Fitting a nanobody to a beta-lactamase hydrolase-like protein

A surface that mixes charged side chains, small nonpolar groups and exposed backbone poses an awkward chemical problem. A binder gains by covering the nonpolar atoms, but must compensate for the water it strips from the polar ones beside them. The site studied here was of this kind, and belonged to the beta-lactamase hydrolase-like protein phosphatase-like domain-containing protein from Alphaproteobacteria. All structures and binding effects were computed, not measured.

Target sequence: MEIRDVTPSFAVAPQIQPSDAAELAERGFVAVVCNRPDGEEAGQPGVAAMREAAETNGLAFHHIPVAGSQFPEGAVAAFRAIRRGTEGPLLAYCRTGTRSITLDTLANPDAIDPSERLMRAANAGYDLTNLSNKLI

Starting nanobody: DVQLVESGGGLVQAGGSLGLSCAASGTIARFNSMGWYRQAPGKQREMVATSINDRRTKYADSAKGRFTISRDNAKNTVYLQMNSLKPEDTAVYYCNYKDLWAGRTINEYWGQGTQVTVSS

Co-folded model of the target and the binder:
Amino acid sequence: MEIRDVTPSFAVAPQIQPSDAAELAERGFVAVVCNRPDGEEAGQPGVAAMREAAETNGLAFHHIPVAGSQFPEGAVAAFRAIRRGTEGPLLAYCRTGTRSITLDTLANPDAIDPSERLMRAANAGYDLTNLSNKLI
Amino acid sequence: DVQLVESGGGLVQAGGSLGLSCAASGTIARFNSMGWYRQAPGKQREMVATSINDRRTKYADSAKGRFTISRDNAKNTVYLQMNSLKPEDTAVYYCNYKDLWAGRTINEYWGQGTQVTVSS
Repeated sequence: MEIRDVTPSFAVAPQIQPSDAAELAERGFVAVVCNRPDGEEAGQPGVAAMREAAETNGLAFHHIPVAGSQFPEGAVAAFRAIRRGTEGPLLAYCRTGTRSITLDTLANPDAIDPSERLMRAANAGYDLTNLSNKLI
Repeated sequence: DVQLVESGGGLVQAGGSLGLSCAASGTIARFNSMGWYRQAPGKQREMVATSINDRRTKYADSAKGRFTISRDNAKNTVYLQMNSLKPEDTAVYYCNYKDLWAGRTINEYWGQGTQVTVSS
């Protein structure tokens, strides 16, 4: 499991497995967000299996699927609400982590400047500079 | 920086109980781990119990069922209630504090330790 921390309370990762839920709970995570639609790849764990594993380990589980490079305002707003409503560290995942960190950067749940958000993404290993004209 | 002050150690007969406390002061991160480690003479320091973000606890196998970790976040104080003590529990007990950043340890601090001696 490859966790990329972004803030004290937020991290992203590539696809995780149901068996990773116990380690996330041990690390002090309280919630997981899946940003992948089901059926994107052969062998991809389904959301139902991921939800059961997360909830069995005391983690809240949320599904906000995003496909391709499209980030609908509804998905951004839902992500923001979940991040702001979560008391504790949250992990979001997709195939590579890119959709997850893009959602967070657009949602801006921590109300930080665009340049700071881009720098935190870069420190986590994601170059989001192509978003600079969309960030407020 | 974080400073840790332990108290509550001492001498107790086997089968007895002791409570330890550790108060943290200084710059306390919102997300942190506090816990207890111990070191017996000639042995490596080992985890006894930890409280992670005041949401999860972890115990060494040797402590399960006998020891209870608890925490007062308002005072930044962690407690270890030790029951059914055995001579094997004799050690210096150290308070540990870790700053956490999304589950990763950024900084780690140790107390000076408090001696627990369990006589047979």

Residues were numbered sequentially along each chain, not by an antibody scheme. In the starting model, all three binding loops reached the target. Phe31 of CDR1 lay against target Pro8, Ser9, Gly88 and Pro89. CDR2 met the region from target Ala25 to Val30, where binder Lys58 formed a salt bridge with target Glu26. CDR3 covered target Asp5 to Pro8. Each trial was made on, and compared with, the best design so far, called the incumbent.

The first trial, Arg30→Lys + Ile52→Pro + Trp101→Tyr, scored below the starting design. Trp101 had covered target Asp5 to Pro8 and hydrogen-bonded to Asp5 and the Thr7 backbone, whereas the other two residues only grazed the target. The variant could not be placed reliably. Losing the indole may have mattered, as may putting proline at the start of CDR2.

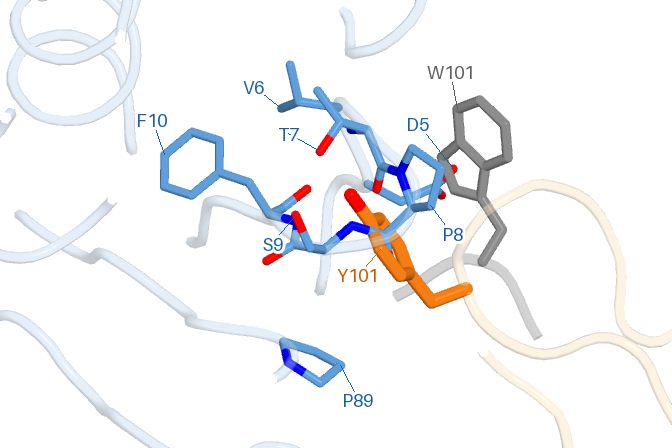
Trp101→Tyr overlaid on the earlier pose near target Asp5 to Phe10, with the old side chain gray, the new one orange and target residues blue. Throughout, dashed lines are the polar contacts of just the one model drawn; the text follows the consensus of the predictions, so the two can differ.

With Arg30→Asn + Asp54→Arg + Ala102→Gly, computed binding went down. Of the replaced residues, only Ala102 had been closely engaged, touching target Asp5 and sharing a backbone hydrogen bond with Pro8. Glycine removes a methyl group and loosens the chain, which could have weakened this contact, although no dependable complex emerged to show it.

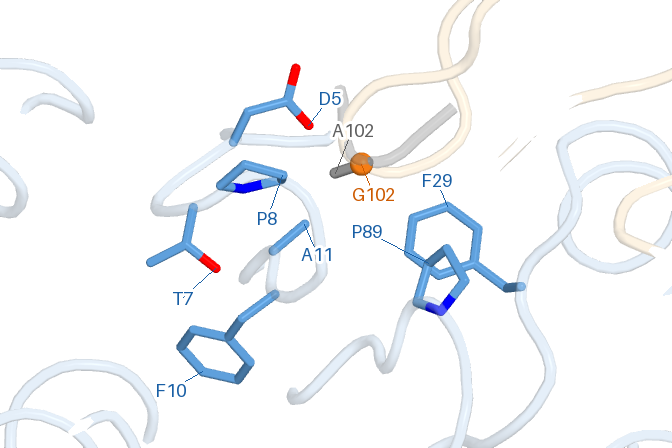
Ala102→Gly beside target Asp5, Thr7 and Pro8.

The predicted effect of Leu100→Phe + Trp101→Thr + Asn107→Lys was negative. Neither Leu100 nor Asn107 had held a steady contact. The new pose was uncertain, but a plausible cost lay at position 101, where a small, branched threonine would cover much less of target Asp5 to Pro8 than tryptophan had.

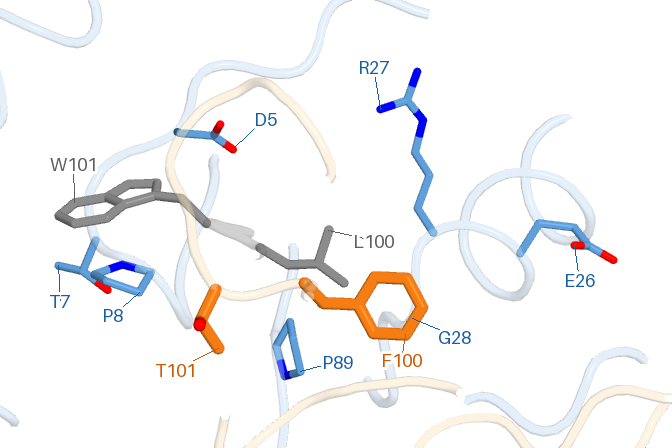
Trp101→Thr and Leu100→Phe with target Asp5, Pro8, Glu26 and Arg27.

Predicted affinity decreased with Asn53→Leu + Gly103→Asn + Arg104→Gln. Asn53 had hydrogen-bonded to the backbone of target Gly28, Gly103 had brushed target Arg27, and Arg104 had formed a salt bridge with target Asp5. A leucine side chain cannot hydrogen-bond and glutamine has no charge, which may explain why no convincing pose was found.

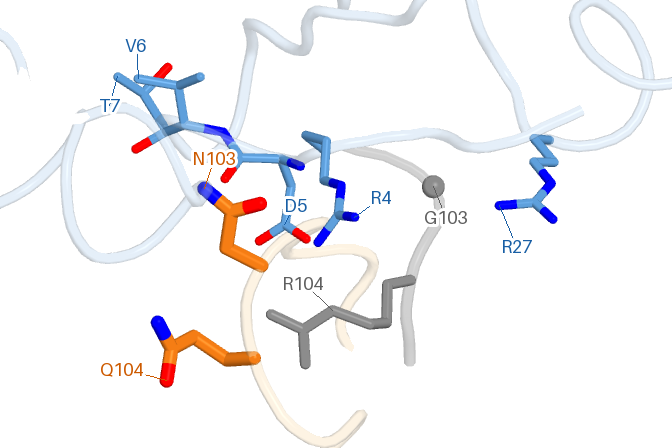
Gly103→Asn and Arg104→Gln overlaid on the earlier pose, near target Asp5 and Arg27.

Leu100→Arg, tried alone, scored below the incumbent. The leucine had no lasting target contact and the variant had no reliable placement, so the contacts did not explain the result.

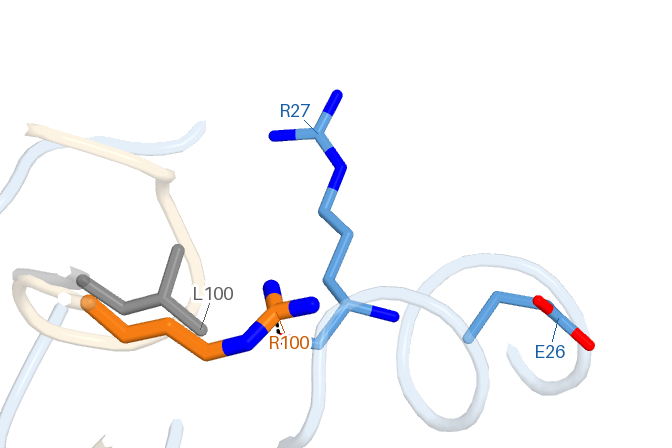
Leu100→Arg near target Glu26 and Arg27.

For Ile52→Thr + Arg56→Ser + Ala102→Val + Arg104→Thr, the predicted effect was negative. The edits removed the arginines that had rested on target Ala25 and paired with target Asp5, and valine may have crowded the space that Ala102 had occupied. With the binding geometry unresolved, these possible costs could not be separated.

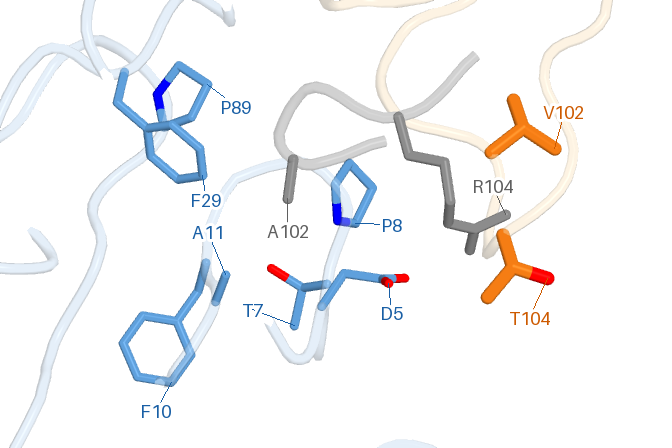
Ala102→Val and Arg104→Thr overlaid on the earlier pose, beside target Asp5, Thr7 and Pro8.

With Asp54→Arg + Leu100→Arg + Trp101→Phe + Gly103→Ser, computed binding went up, and all four edits entered the incumbent. Phe101 kept the packing along target Asp5 to Pro8 without tryptophan's hydrogen bonds. Ser103 touched target Ile3 and Phe29 and bonded to Asp5 through both backbone and side chain, while binder Arg104 added packing and a backbone hydrogen bond to the same aspartate. Arg100 donated a hydrogen bond to the backbone of target Arg27, and Arg54 made no steady contact.

The loop thus appeared to have replaced the indole's bond to target Asp5 with other donors well suited to a carboxylate. No single edit could be credited, and since Leu100→Arg had been unfavorable alone, any benefit from it presumably depended on the accompanying edits.

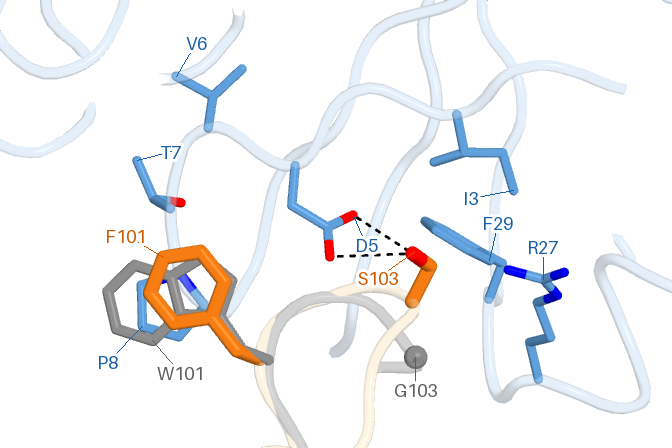
Trp101→Phe and Gly103→Ser with target Ile3, Asp5 to Pro8 and Phe29.

Arg30→Tyr scored below the new incumbent. Neither side chain held the target steadily. Elsewhere, binder Asn53 gained contact with target Pro89 and Arg104 lost its backbone bond to target Asp5, suggesting an indirect effect.

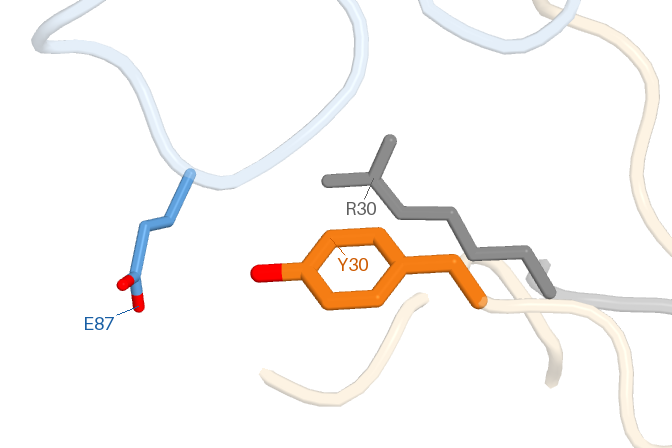
Arg30→Tyr near target Glu87.

Asn53→Leu on its own decreased predicted affinity. In this incumbent the asparagine bonded to the backbone of target Arg27, and the leucine variant could not be positioned with confidence. Because the two side chains are similar in size, the result pointed to a need for the polar amide.

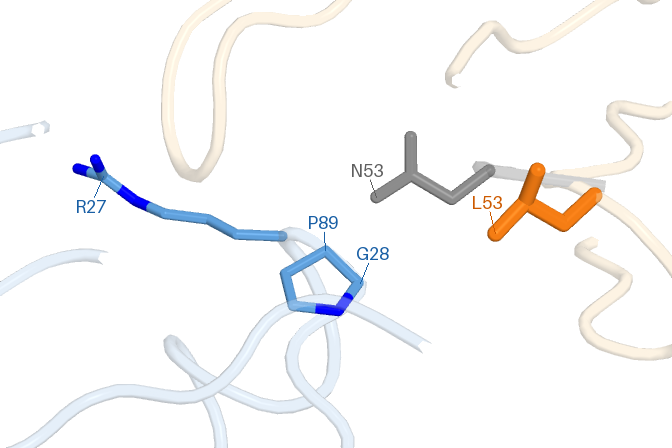
Asn53→Leu overlaid on the earlier pose, near target Arg27, Gly28 and Pro89.

The combination Asn53→Glu + Arg55→Phe + Arg100→Tyr + Ala102→Ile scored far below the incumbent. Asn53 and Arg100 had both bonded to the backbone of target Arg27, while Arg55 had touched target Val30 and bonded to the Glu87 backbone. No trustworthy pose remained. Charged glutamate cannot donate to a backbone carbonyl, and isoleucine may have been too bulky beside target Asp5, so several losses could have added up.

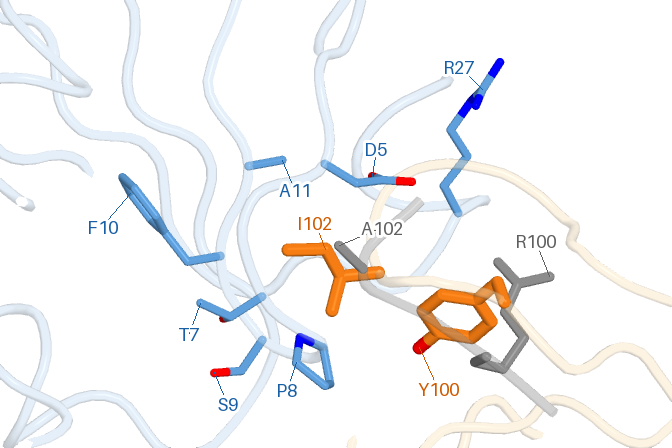
Ala102→Ile and Arg100→Tyr with target Asp5, Pro8 and Arg27.

The reversion Ser103→Gly had a positive predicted effect and was carried forward. Glycine kept the backbone bond to target Asp5 but gave up serine's hydroxyl bond and packing. Binder Ala102 now reached target Phe29, and Arg56 moved its hydrogen bond from the backbone of target Phe29 to that of target Asn57. Arg55 lost its bond to target Glu87, and Arg104 its backbone bond to target Asp5. These exchanges did not obviously explain the gain, though glycine may have let the loop settle with less strain.

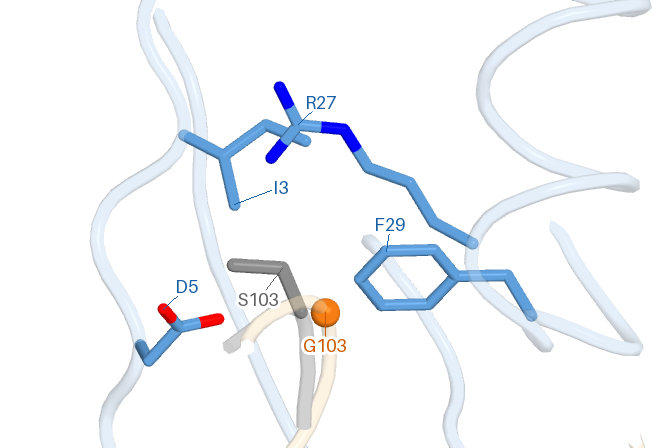
Ser103→Gly among target Ile3, Asp5, Arg27 and Phe29.

After Arg56→Met + Arg100→Trp + Phe101→Leu, computed binding went down sharply. Both arginines had hydrogen-bonded to target backbone, at Asn57 and Arg27 respectively, and Phe101 had lain along target Asp5 to Pro8. Removing two long, charged donors together with a flat ring may be why the variant found no well-defined pose.

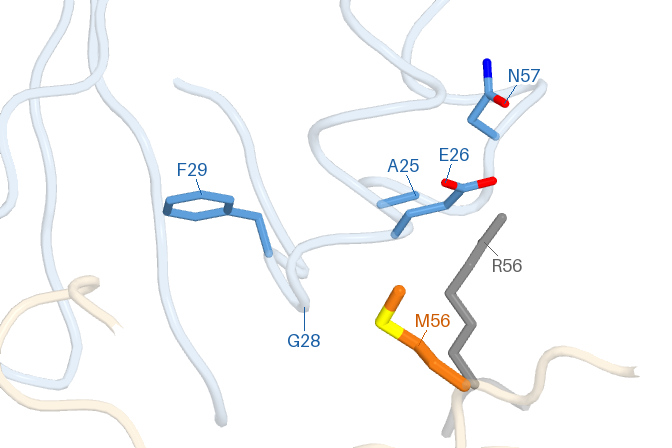
Arg56→Met overlaid on the earlier pose, near target Ala25, Phe29 and Asn57.

Predicted affinity increased with Phe31→Asn + Ser33→Phe + Gly103→Ser, and this variant became the incumbent. Where Phe31 had offered only packing, Asn31 hydrogen-bonded to target Ser9 and the Pro8 backbone while still touching Pro89. Phe33 lay against target Arg27 and Gly28, where the smaller serine had made no steady contact. Ser103 recovered its earlier contacts, binder Arg55 gained packing on target Val30, and Ala102 left target Phe29. Since glycine had been preferred at 103 in isolation, the gain probably came from CDR1, although its two edits were not tested separately.

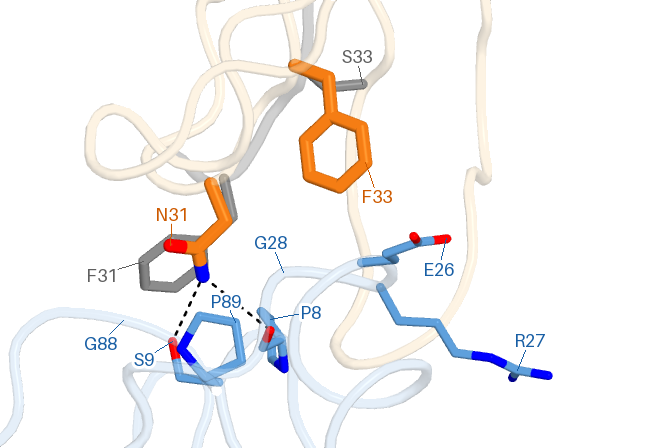
Phe31→Asn and Ser33→Phe with target Pro8, Ser9, Arg27, Gly28 and Pro89.

The predicted effect of Arg55→Val + Phe101→Trp + Ala102→Gly + Ser103→Gly was strongly negative. Arg55 had rested on target Val30, and residues 101 to 103 had all engaged target Asp5. The variant's placement was uncertain. Trp101 and Gly103 had both served in earlier incumbents, so suspicion fell more on shortening residue 55 or on the flexibility of two consecutive glycines.

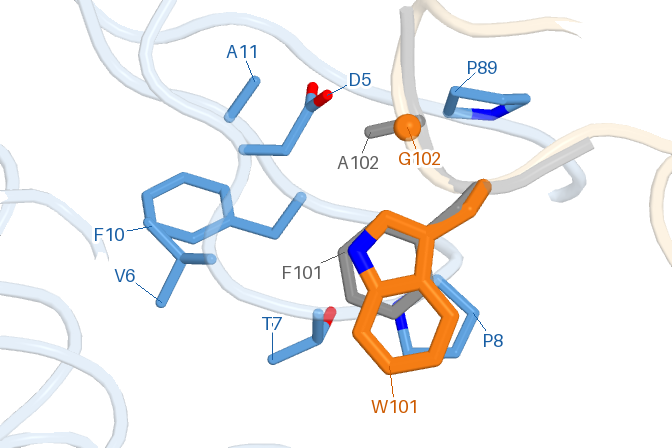
Ala102→Gly and Phe101→Trp beside target Asp5 to Pro8.

Asn31→Phe + Phe101→Tyr + Ala102→Gly + Ser103→Gly produced a large decrease in predicted affinity. The edits removed the amide that bonded to target Pro8 and Ser9, added a hydroxyl to the ring at 101, and again put adjacent glycines in the segment that had held target Asp5. No reliable complex was obtained, but the recurrence of the glycine pair was consistent with an overly mobile loop.

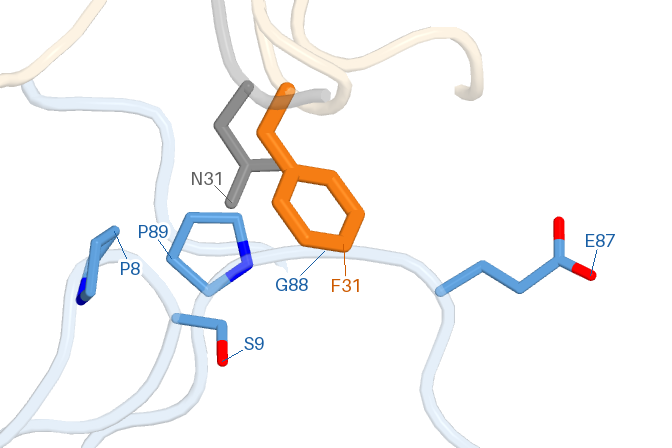
Asn31→Phe near target Pro8, Ser9, Gly88 and Pro89.

Asp99→Glu left computed binding essentially unchanged, and the incumbent was retained. Neither acid made a persistent target contact. The bond from binder Asn31 to target Ser9 disappeared, suggesting that it was not decisive by itself.

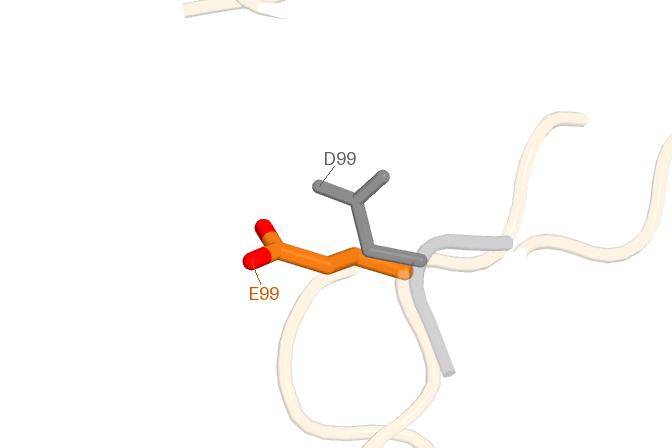
Asp99→Glu, with no target residue close enough to be drawn.

The best design overall was therefore the one from the thirteenth trial, which scored far above the start and had a confidently predicted interface. Its net edits were Phe31→Asn + Ser33→Phe + Asp54→Arg + Leu100→Arg + Trp101→Phe + Gly103→Ser.

Final nanobody: DVQLVESGGGLVQAGGSLGLSCAASGTIARNNFMGWYRQAPGKQREMVATSINRRRTKYADSAKGRFTISRDNAKNTVYLQMNSLKPEDTAVYYCNYKDRFASRTINEYWGQGTQVTVSS

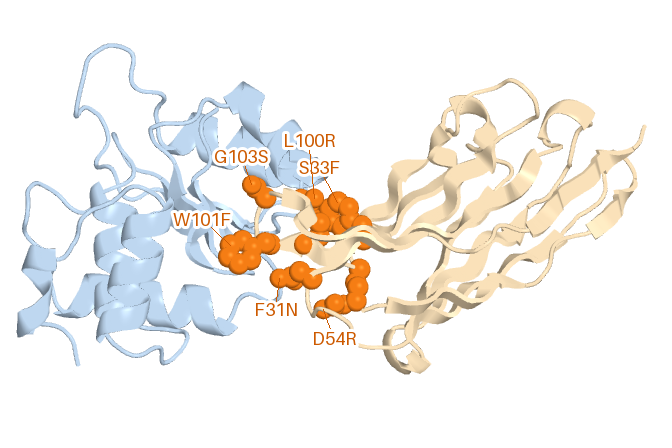
The final complex, with the target pale blue, the binder pale orange and side chains that differ from the start shown as orange spheres.

The predictions favored a CDR3 organized around target Asp5, with phenylalanine at 101 lying along Asp5 to Pro8, a compact alanine at 102 bonding backbone to backbone with Pro8, and arginine at 104 supplying the countercharge. Position 103 accepted serine or glycine, with glycine ahead in the only direct comparison. Around target Arg27 and Gly28, the models favored hydrogen-bond donors, most clearly Asn53 and, in a suitable loop, Arg100, alongside an aromatic ring at 33 introduced together with a polar Asn31. Binder Arg55, Arg56 and Lys58 completed the interface at target Val30, Ala25 and Glu26. The predictions disfavored leucine at 53 and tyrosine at 30 and, on the weaker evidence of combined edits, nonaromatic residues or tyrosine at 101, glycine or branched residues at 102, aromatic residues at 100, and loss of the charge at 104.